# Designing a minibinder for a Streptomyces ANTAR domain-containing protein

The target is an ANTAR domain-containing protein from Streptomyces umbrinus.

Target sequence: MPSREAQQLRRAMKSRPTIDMARGILMTACSCNPDDAWELLVAVSQNSNTKLHEVAEAVVATTTRQEPMPKKFQQHLATALAAGRRD

Starting binder: PSAKERMAEKVKALIRRALRRLPRGERRKRRRLRKAMRQVEAVERDEESSEEEAVVQLLLIAANVKAIAA

Predicted starting complex, target first:
């Protein structure tokens, strides 16, 4: 039977277009490369204990529906950006 | 001025430039840009969010403005 990791991978593959869109939005918003955008999404997902595709959907909604990101995601994104910020 | 204030002014300037460049007849895009301006103004008035949270929101609004104008 498939492992938990394999099942999570299958779900991520079904969510790929949304995750890719969220990465593009973050690349634009934060002026970062695709790997940095991925790490931001992962950090928010891990720190908010929320599935990656749900975080990505929230990011995409800021553009497609002009809706603010939930406060907890804003907090974790701000923390992740500050951790990577340099002079 | 604070980082929030500086970012808000940058995003407003971005929105104004996008509105000036928008072709005649682009009613939906114009409406979305005006909503983005209202979102910036709402962030400016919000005293419950931290400065860092406000900057994140402004960055996301700016990304949306760039997507509308593209």
């Amino acid at each position: 039977m498939p492992s938990r990791e394999a099942q999570q991978l299958r779900r991520a593959m079904k969510s790929r277009p949304t995750i890719d869109m969220a990465r593009g939005i973050l690349m634009t918003a934060c002026s970062c490369n695709p790997d940095d955008a991925w790490e931001l999404l992962v950090a928010v997902s891990q720190n908010s204990n929320t599935k990656l595709h749900e975080v990505a959907e929230a990011v995409v909604a800021t553009t497609t529906r002009q809706e603010p990101m939930p406060k907890k995601f804003q907090q974790h994104l701000a923390t992740a950006l500050a951790a990577g910020r340099r002079d | 001025p604070s980082a929030k204030e500086r970012m808000a002014e940058k995003v407003k300037a971005l929105i104004r430039r996008a509105l000036r460049r928008l072709p005649r007849g682009e009613r939906r895009k114009r409406r979305r840009l005006r909503k983005a301006m209202r979102q910036v103004e709402a962030v400016e008035r919000d005293e419950e969010s931290s400065e860092e949270e406000a900057v994140v929101q402004l960055l996301l609004i700016a990304a949306n403005v760039k997507a509308i104008a593209a």

Nothing here is measured: all structures and effects on binding are computed predictions.

## Away from the contact surface

Problem: Is the Met7Gln variant predicted to be a poorer binder of the target than the starting design?

Solution: No, it is predicted to be a better one. Position 7 lies in the binder's first helix, where neither methionine nor glutamine keeps a contact with the target, so the contacts do not explain the gain. This variant becomes the parent, the design on which further swaps are made.

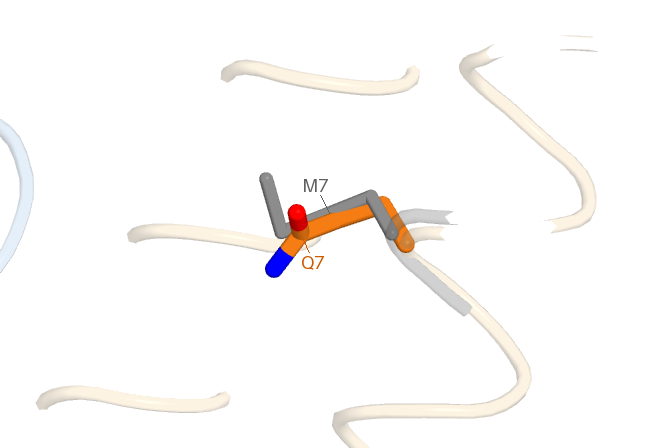
Met7Gln, with the old side chain gray and the new one orange; target residues, blue in other close-ups, are too distant to appear. Each close-up shows one of several predicted models, with close polar atoms joined by dashes; the description keeps to bonds found in a majority of the models.

## The face of the third helix

Problem: How does Glu53Thr change predicted affinity for the target?

Solution: It probably raises it greatly. In the binder's third helix, Glu53 rests against target Gln75. Threonine meets both Gln74 and Gln75, and binder Gln57 now reaches target Gln74 too. A short, uncharged side chain may let the helices settle together more snugly. The swap is carried forward.

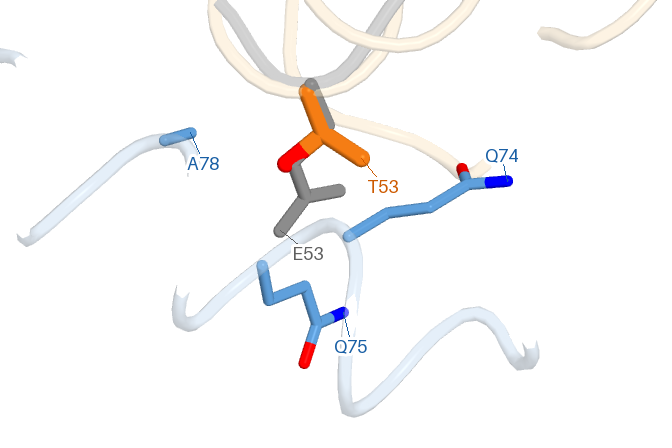
Glu53Thr beside target Gln74, Gln75 and Ala78.

Problem: Classify the predicted effect of Leu59Met/Ala62Gly on binding as increased, decreased, or unchanged.

Solution: Essentially unchanged. Binder Leu59 lies against target Ala29, and the flexible methionine extends that contact to Cys30. Further along the third helix, position 62 has no lasting target contact as alanine or glycine. The effects of the swaps cannot be separated, and neither is kept.

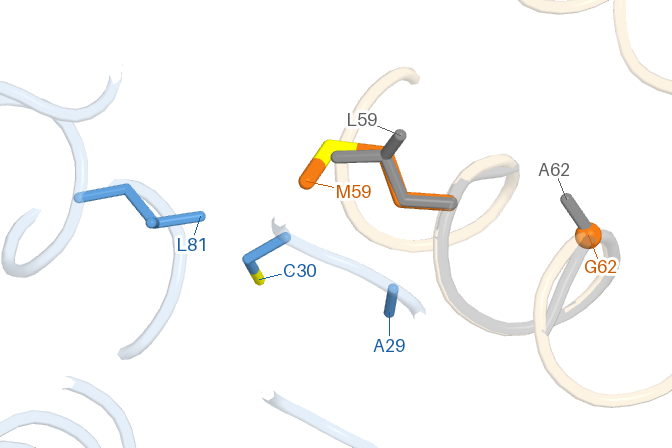
Leu59Met/Ala62Gly with target Ala29, Cys30 and Leu81.

Problem: Is the Gln57Met variant expected to be a poorer binder than the parent?

Solution: Yes, a far poorer one in the prediction. Binder Gln57 leans on target Gln74, but with methionine the binder cannot be placed reliably. Methionine is similar in length and lacks the amide, which suggests that polarity matters here. The parent keeps Gln57.

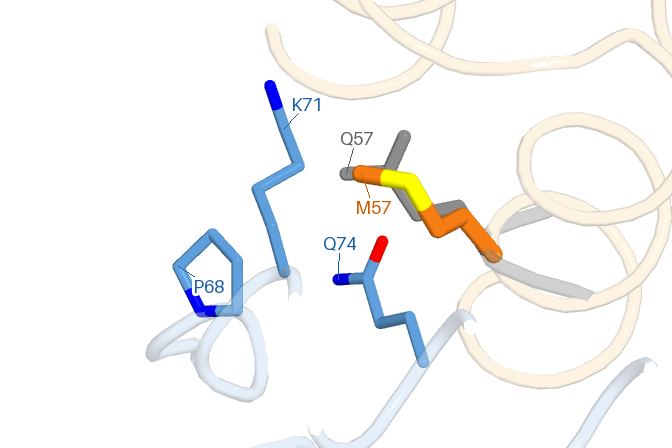
Gln57Met overlaid on the parent's pose, with target Pro68, Lys71 and Gln74.

## Around the target's Gln66 loop

Problem: How does Arg32Asn change modelled affinity for the target?

Solution: It probably lowers it sharply. From the binder's second helix, Arg32 hydrogen-bonds to the backbone of target Thr63, lies against target Gln66 and bonds to that glutamine through its own backbone. Asparagine preserves the Gln66 contacts but loses the bond to Thr63, presumably because it is too short. Arg32 stays.

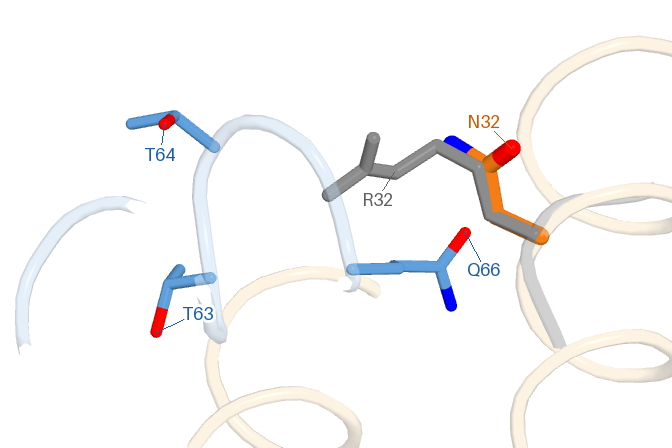
Arg32Asn near target Thr63, Thr64 and Gln66.

Problem: Classify the computed effect of Gln57His/Asn64Gln on binding as increased, decreased, or unchanged.

Solution: Increased. Both swaps lie in the binder's third helix. His57 retains glutamine's contact with target Gln74, adds a hydrogen bond to it and touches target Pro68. Where Asn64 only rests on target Thr63, Gln64 also hydrogen-bonds to the backbone of target Thr62, and both touches and bonds to target Gln66. Binder Arg32 gains a further hydrogen bond to Gln66.

Glutamine's extra reach plausibly ties this polar network together, although neither swap is tested alone. Both pass into the new parent.

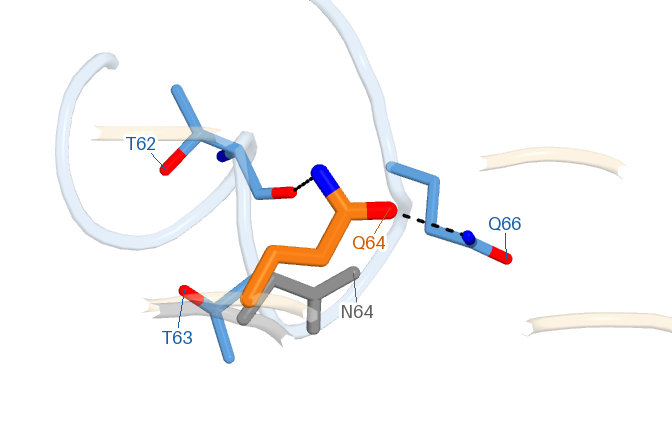
Asn64Gln among target Thr62, Thr63 and Gln66.

Problem: Is the His57Glu variant predicted to be a poorer binder than the parent?

Solution: No, it is modelled as roughly equivalent. Glutamate still touches and hydrogen-bonds to target Gln74, while histidine's contact with target Pro68 disappears. That contact therefore seems dispensable, and a negative charge appears tolerated. The parent retains His57.

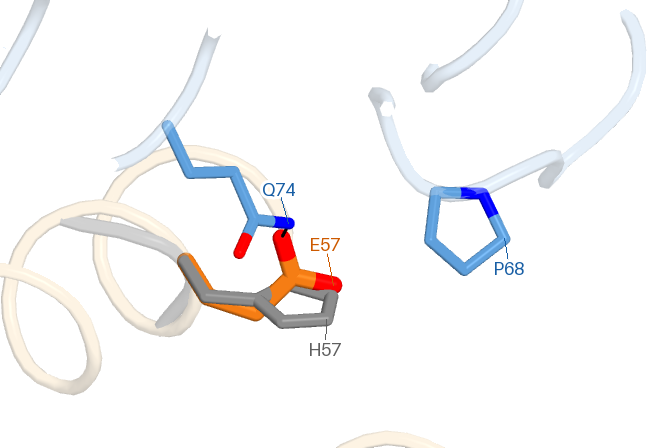
His57Glu with target Pro68 and Gln74.

Problem: How does Gln39Arg change predicted affinity for the target?

Solution: It probably lowers it greatly. Gln39, in the binder's second helix, hydrogen-bonds to the backbone of target Gln66. With arginine, no dependable arrangement of the complex emerges. A bond to the backbone demands a particular distance and angle, which the longer, charged side chain may be unable to meet. The swap is dropped.

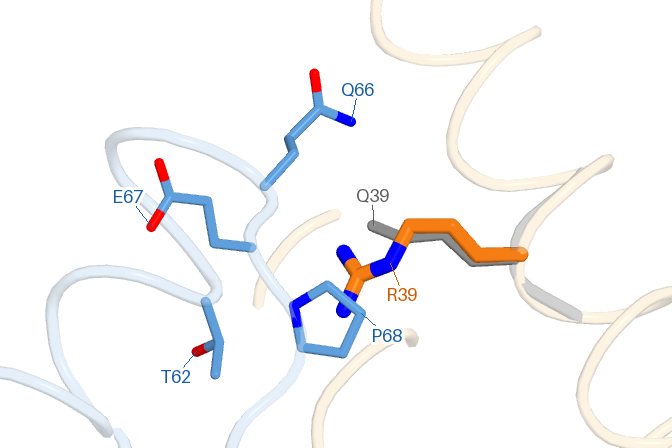
Gln39Arg overlaid on the parent's pose, with target Thr62, Gln66, Glu67 and Pro68.

## Packing and polar sites on the third helix

Problem: Classify the expected effect of Leu59Tyr on binding as increased, decreased, or unchanged.

Solution: Decreased, by a wide margin. Binder Leu59 sits against target Ala29, whereas the tyrosine variant has no trustworthy placement. Since methionine is tolerated here alongside Ala62Gly, the site seems to accept a nonpolar chain but not a bulky, hydroxyl-bearing ring. Leucine remains.

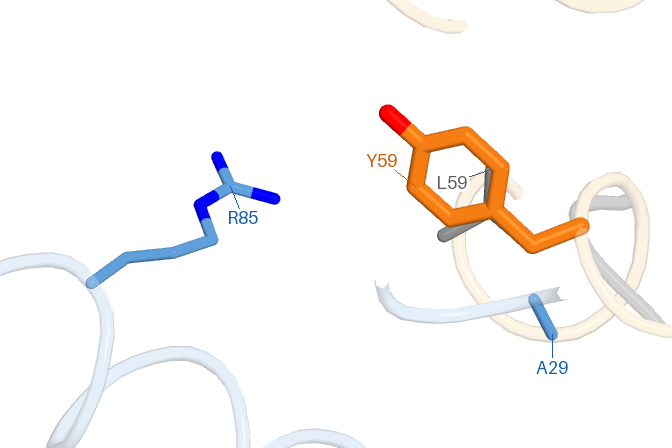
Leu59Tyr with target Ala29 and Arg85.

Problem: Is the Gln64His variant modelled as a poorer binder than the parent?

Solution: Yes, it is predicted to be much poorer. Binder Gln64 links target Thr62, Thr63 and Gln66, and histidine leaves the binder's position uncertain. Histidine can form hydrogen bonds, but its rigid ring probably cannot offer them where glutamine's flexible amide does. Gln64 is retained.

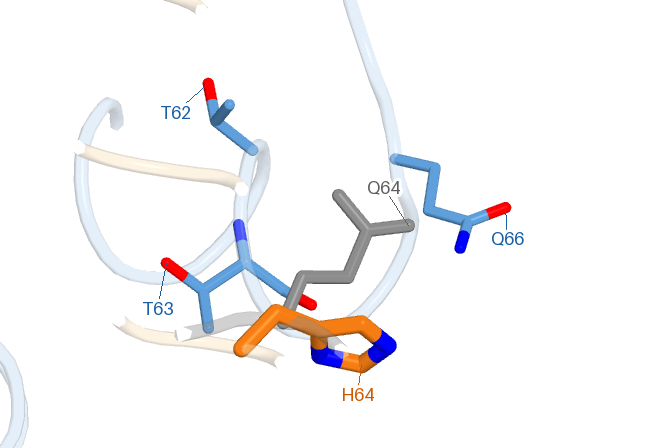
Gln64His beside target Thr62, Thr63 and Gln66.

Problem: How does His57Asn change computed affinity for the target?

Solution: It probably leaves it about the same. Asparagine stays against target Gln74 but gives up histidine's hydrogen bond to it and the contact with target Pro68. Even that bond thus looks optional, and what the tolerated residues share is a polar side chain touching Gln74. The parent is unchanged.

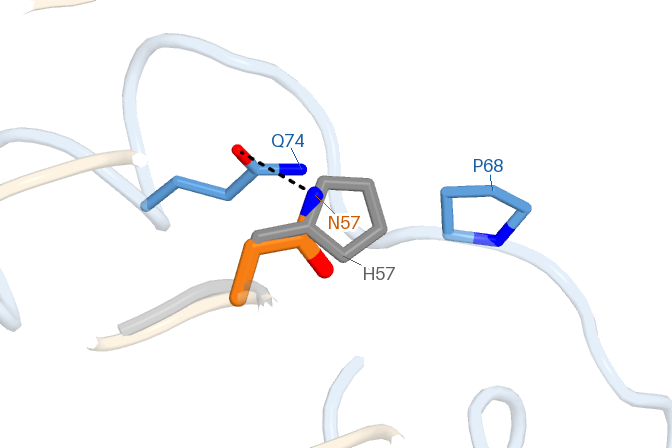
His57Asn near target Pro68 and Gln74.

## The binder's second helix and the loop after it

Problem: Classify the predicted effect of Asp46Gln on binding as increased, decreased, or unchanged.

Solution: Decreased. In the parent, the loop residue Asp46 forms a salt bridge with target Lys71. Neutral glutamine only grazes that lysine, so the lost charge pairing is the likely cost. Aspartate stays.

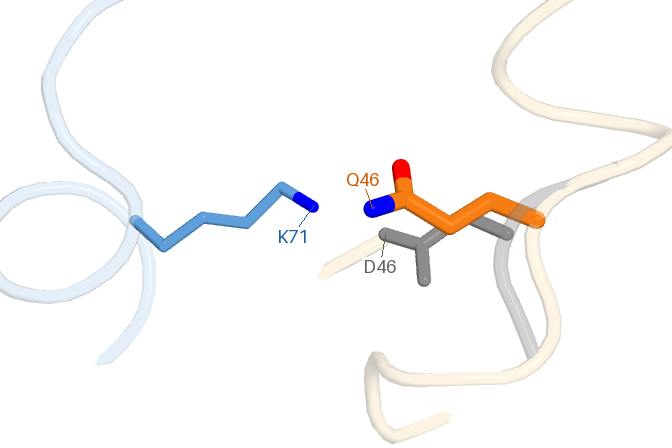
Asp46Gln with target Lys71.

Problem: Is the Arg32Ser variant expected to be a poorer binder than the parent?

Solution: Yes, the predicted loss is large. Binder Arg32 bonds to target Gln66 and the backbone of target Thr63, while the serine variant yields no convincing complex. As with asparagine, a lack of reach, and perhaps of positive charge, could be responsible. The swap is set aside.

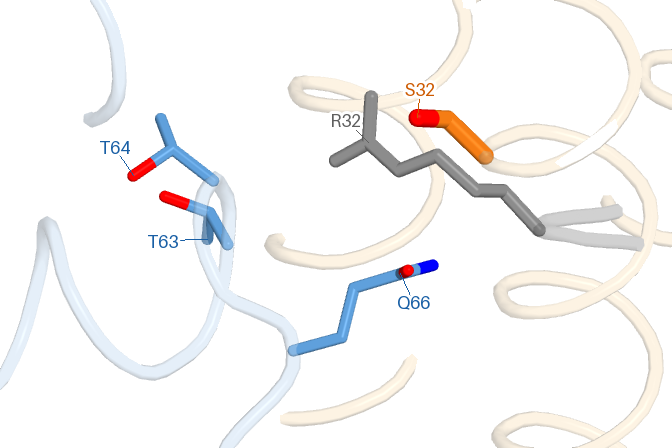
Arg32Ser beside target Thr63, Thr64 and Gln66.

## The interface margins and the Thr63 patch

Problem: How does Glu52Phe change modelled affinity for the target?

Solution: It probably lowers it severely. Glu52, early in the binder's third helix, merely brushes target Ala78, yet with phenylalanine the docking becomes unreliable. So faint a contact explains little, though the ring may crowd the target helix or the lost charge may matter. Glu52 is kept.

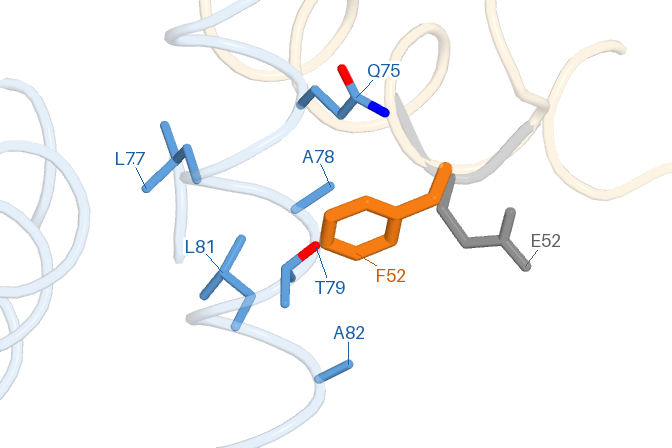
Glu52Phe overlaid on the parent's pose, with target Gln75, Leu77, Ala78, Thr79, Leu81 and Ala82.

Problem: Classify the computed effect of Ala67Thr on binding as increased, decreased, or unchanged.

Solution: Greatly decreased. Near the end of the binder's third helix, alanine and threonine alike only skim target Thr63, and the differences appear elsewhere. Binder Ala63 loses target Thr28 and Ala29, and binder His57 loses target Pro68, although binder Arg32 gains a hydrogen bond to the backbone of target Thr64. The branched threonine, less suited to a helix, may shift how this one sits. Alanine remains.

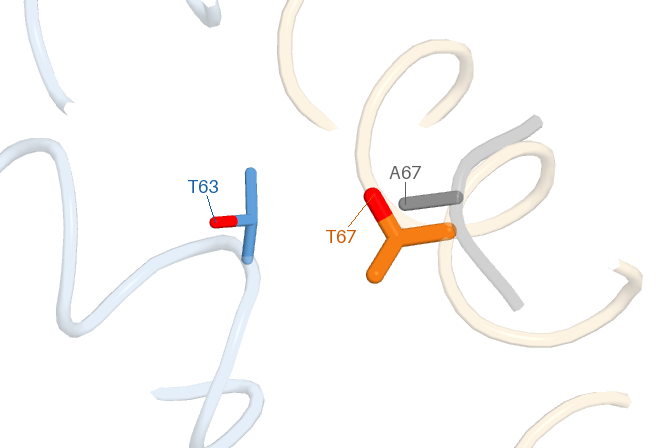
Ala67Thr with target Thr63.

Problem: Is the Arg32Thr variant predicted to be a poorer binder than the parent?

Solution: Yes, it is expected to be far poorer. In place of the arginine's hydrogen bonds to target Thr63 and Gln66, there is no well-defined binding arrangement. Threonine, like serine and asparagine, is short and neutral, which supports the inference that arginine's length and charged tip matter. The parent stands.

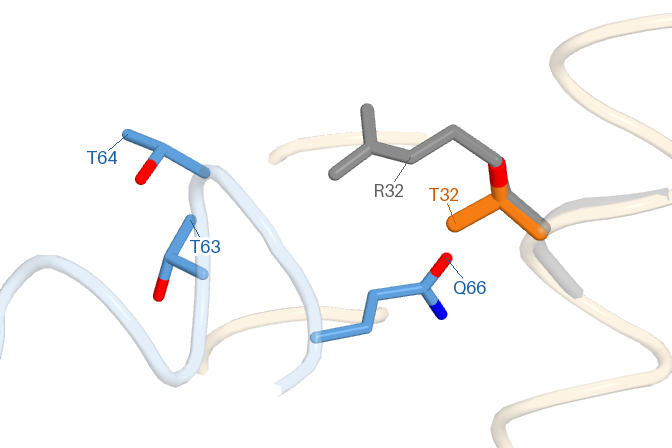
Arg32Thr overlaid on the parent's pose, with target Thr63, Thr64 and Gln66.

## The whole interface

The best design carries Met7Gln/Glu53Thr/Gln57His/Asn64Gln and is predicted to bind far better than the starting design, through a confidently modelled interface.

Final binder: PSAKERQAEKVKALIRRALRRLPRGERRKRRRLRKAMRQVEAVERDEESSEETAVVHLLLIAAQVKAIAA

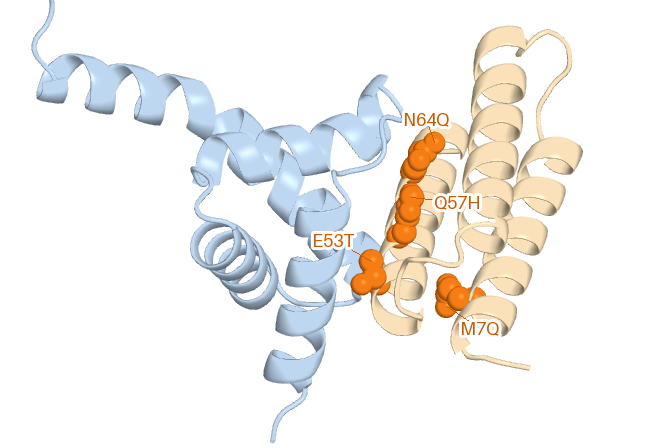
The final complex, with the target pale blue, the binder pale orange and the side chains that differ from the start as orange spheres.

Around target Thr62, Thr63 and Gln66, the predictions favor long hydrogen-bonding side chains that reach the target's backbone: arginine at binder position 32 and glutamine at 39 and 64, with binder Lys35 resting against Gln66. Near target Gln74 and Gln75, they favor a compact threonine at binder position 53 and a polar residue at 57, where histidine, glutamate and asparagine serve about equally. Binder Asp46 supplies a negative partner for target Lys71.

The favored nonpolar contacts use small or medium side chains: binder Val56 against target Leu77 and Ala78, binder Leu59 against target Ala29, and binder Ala63 against target Thr28 and Ala29. Binder Gln7 is also preferred, for no reason visible at the interface.

In the binder, the predictions argue against short neutral residues at 32, arginine at 39, loss of the charge at 46, methionine at 57, histidine at 64, bulky aromatic rings at 52 or 59, and threonine at 67.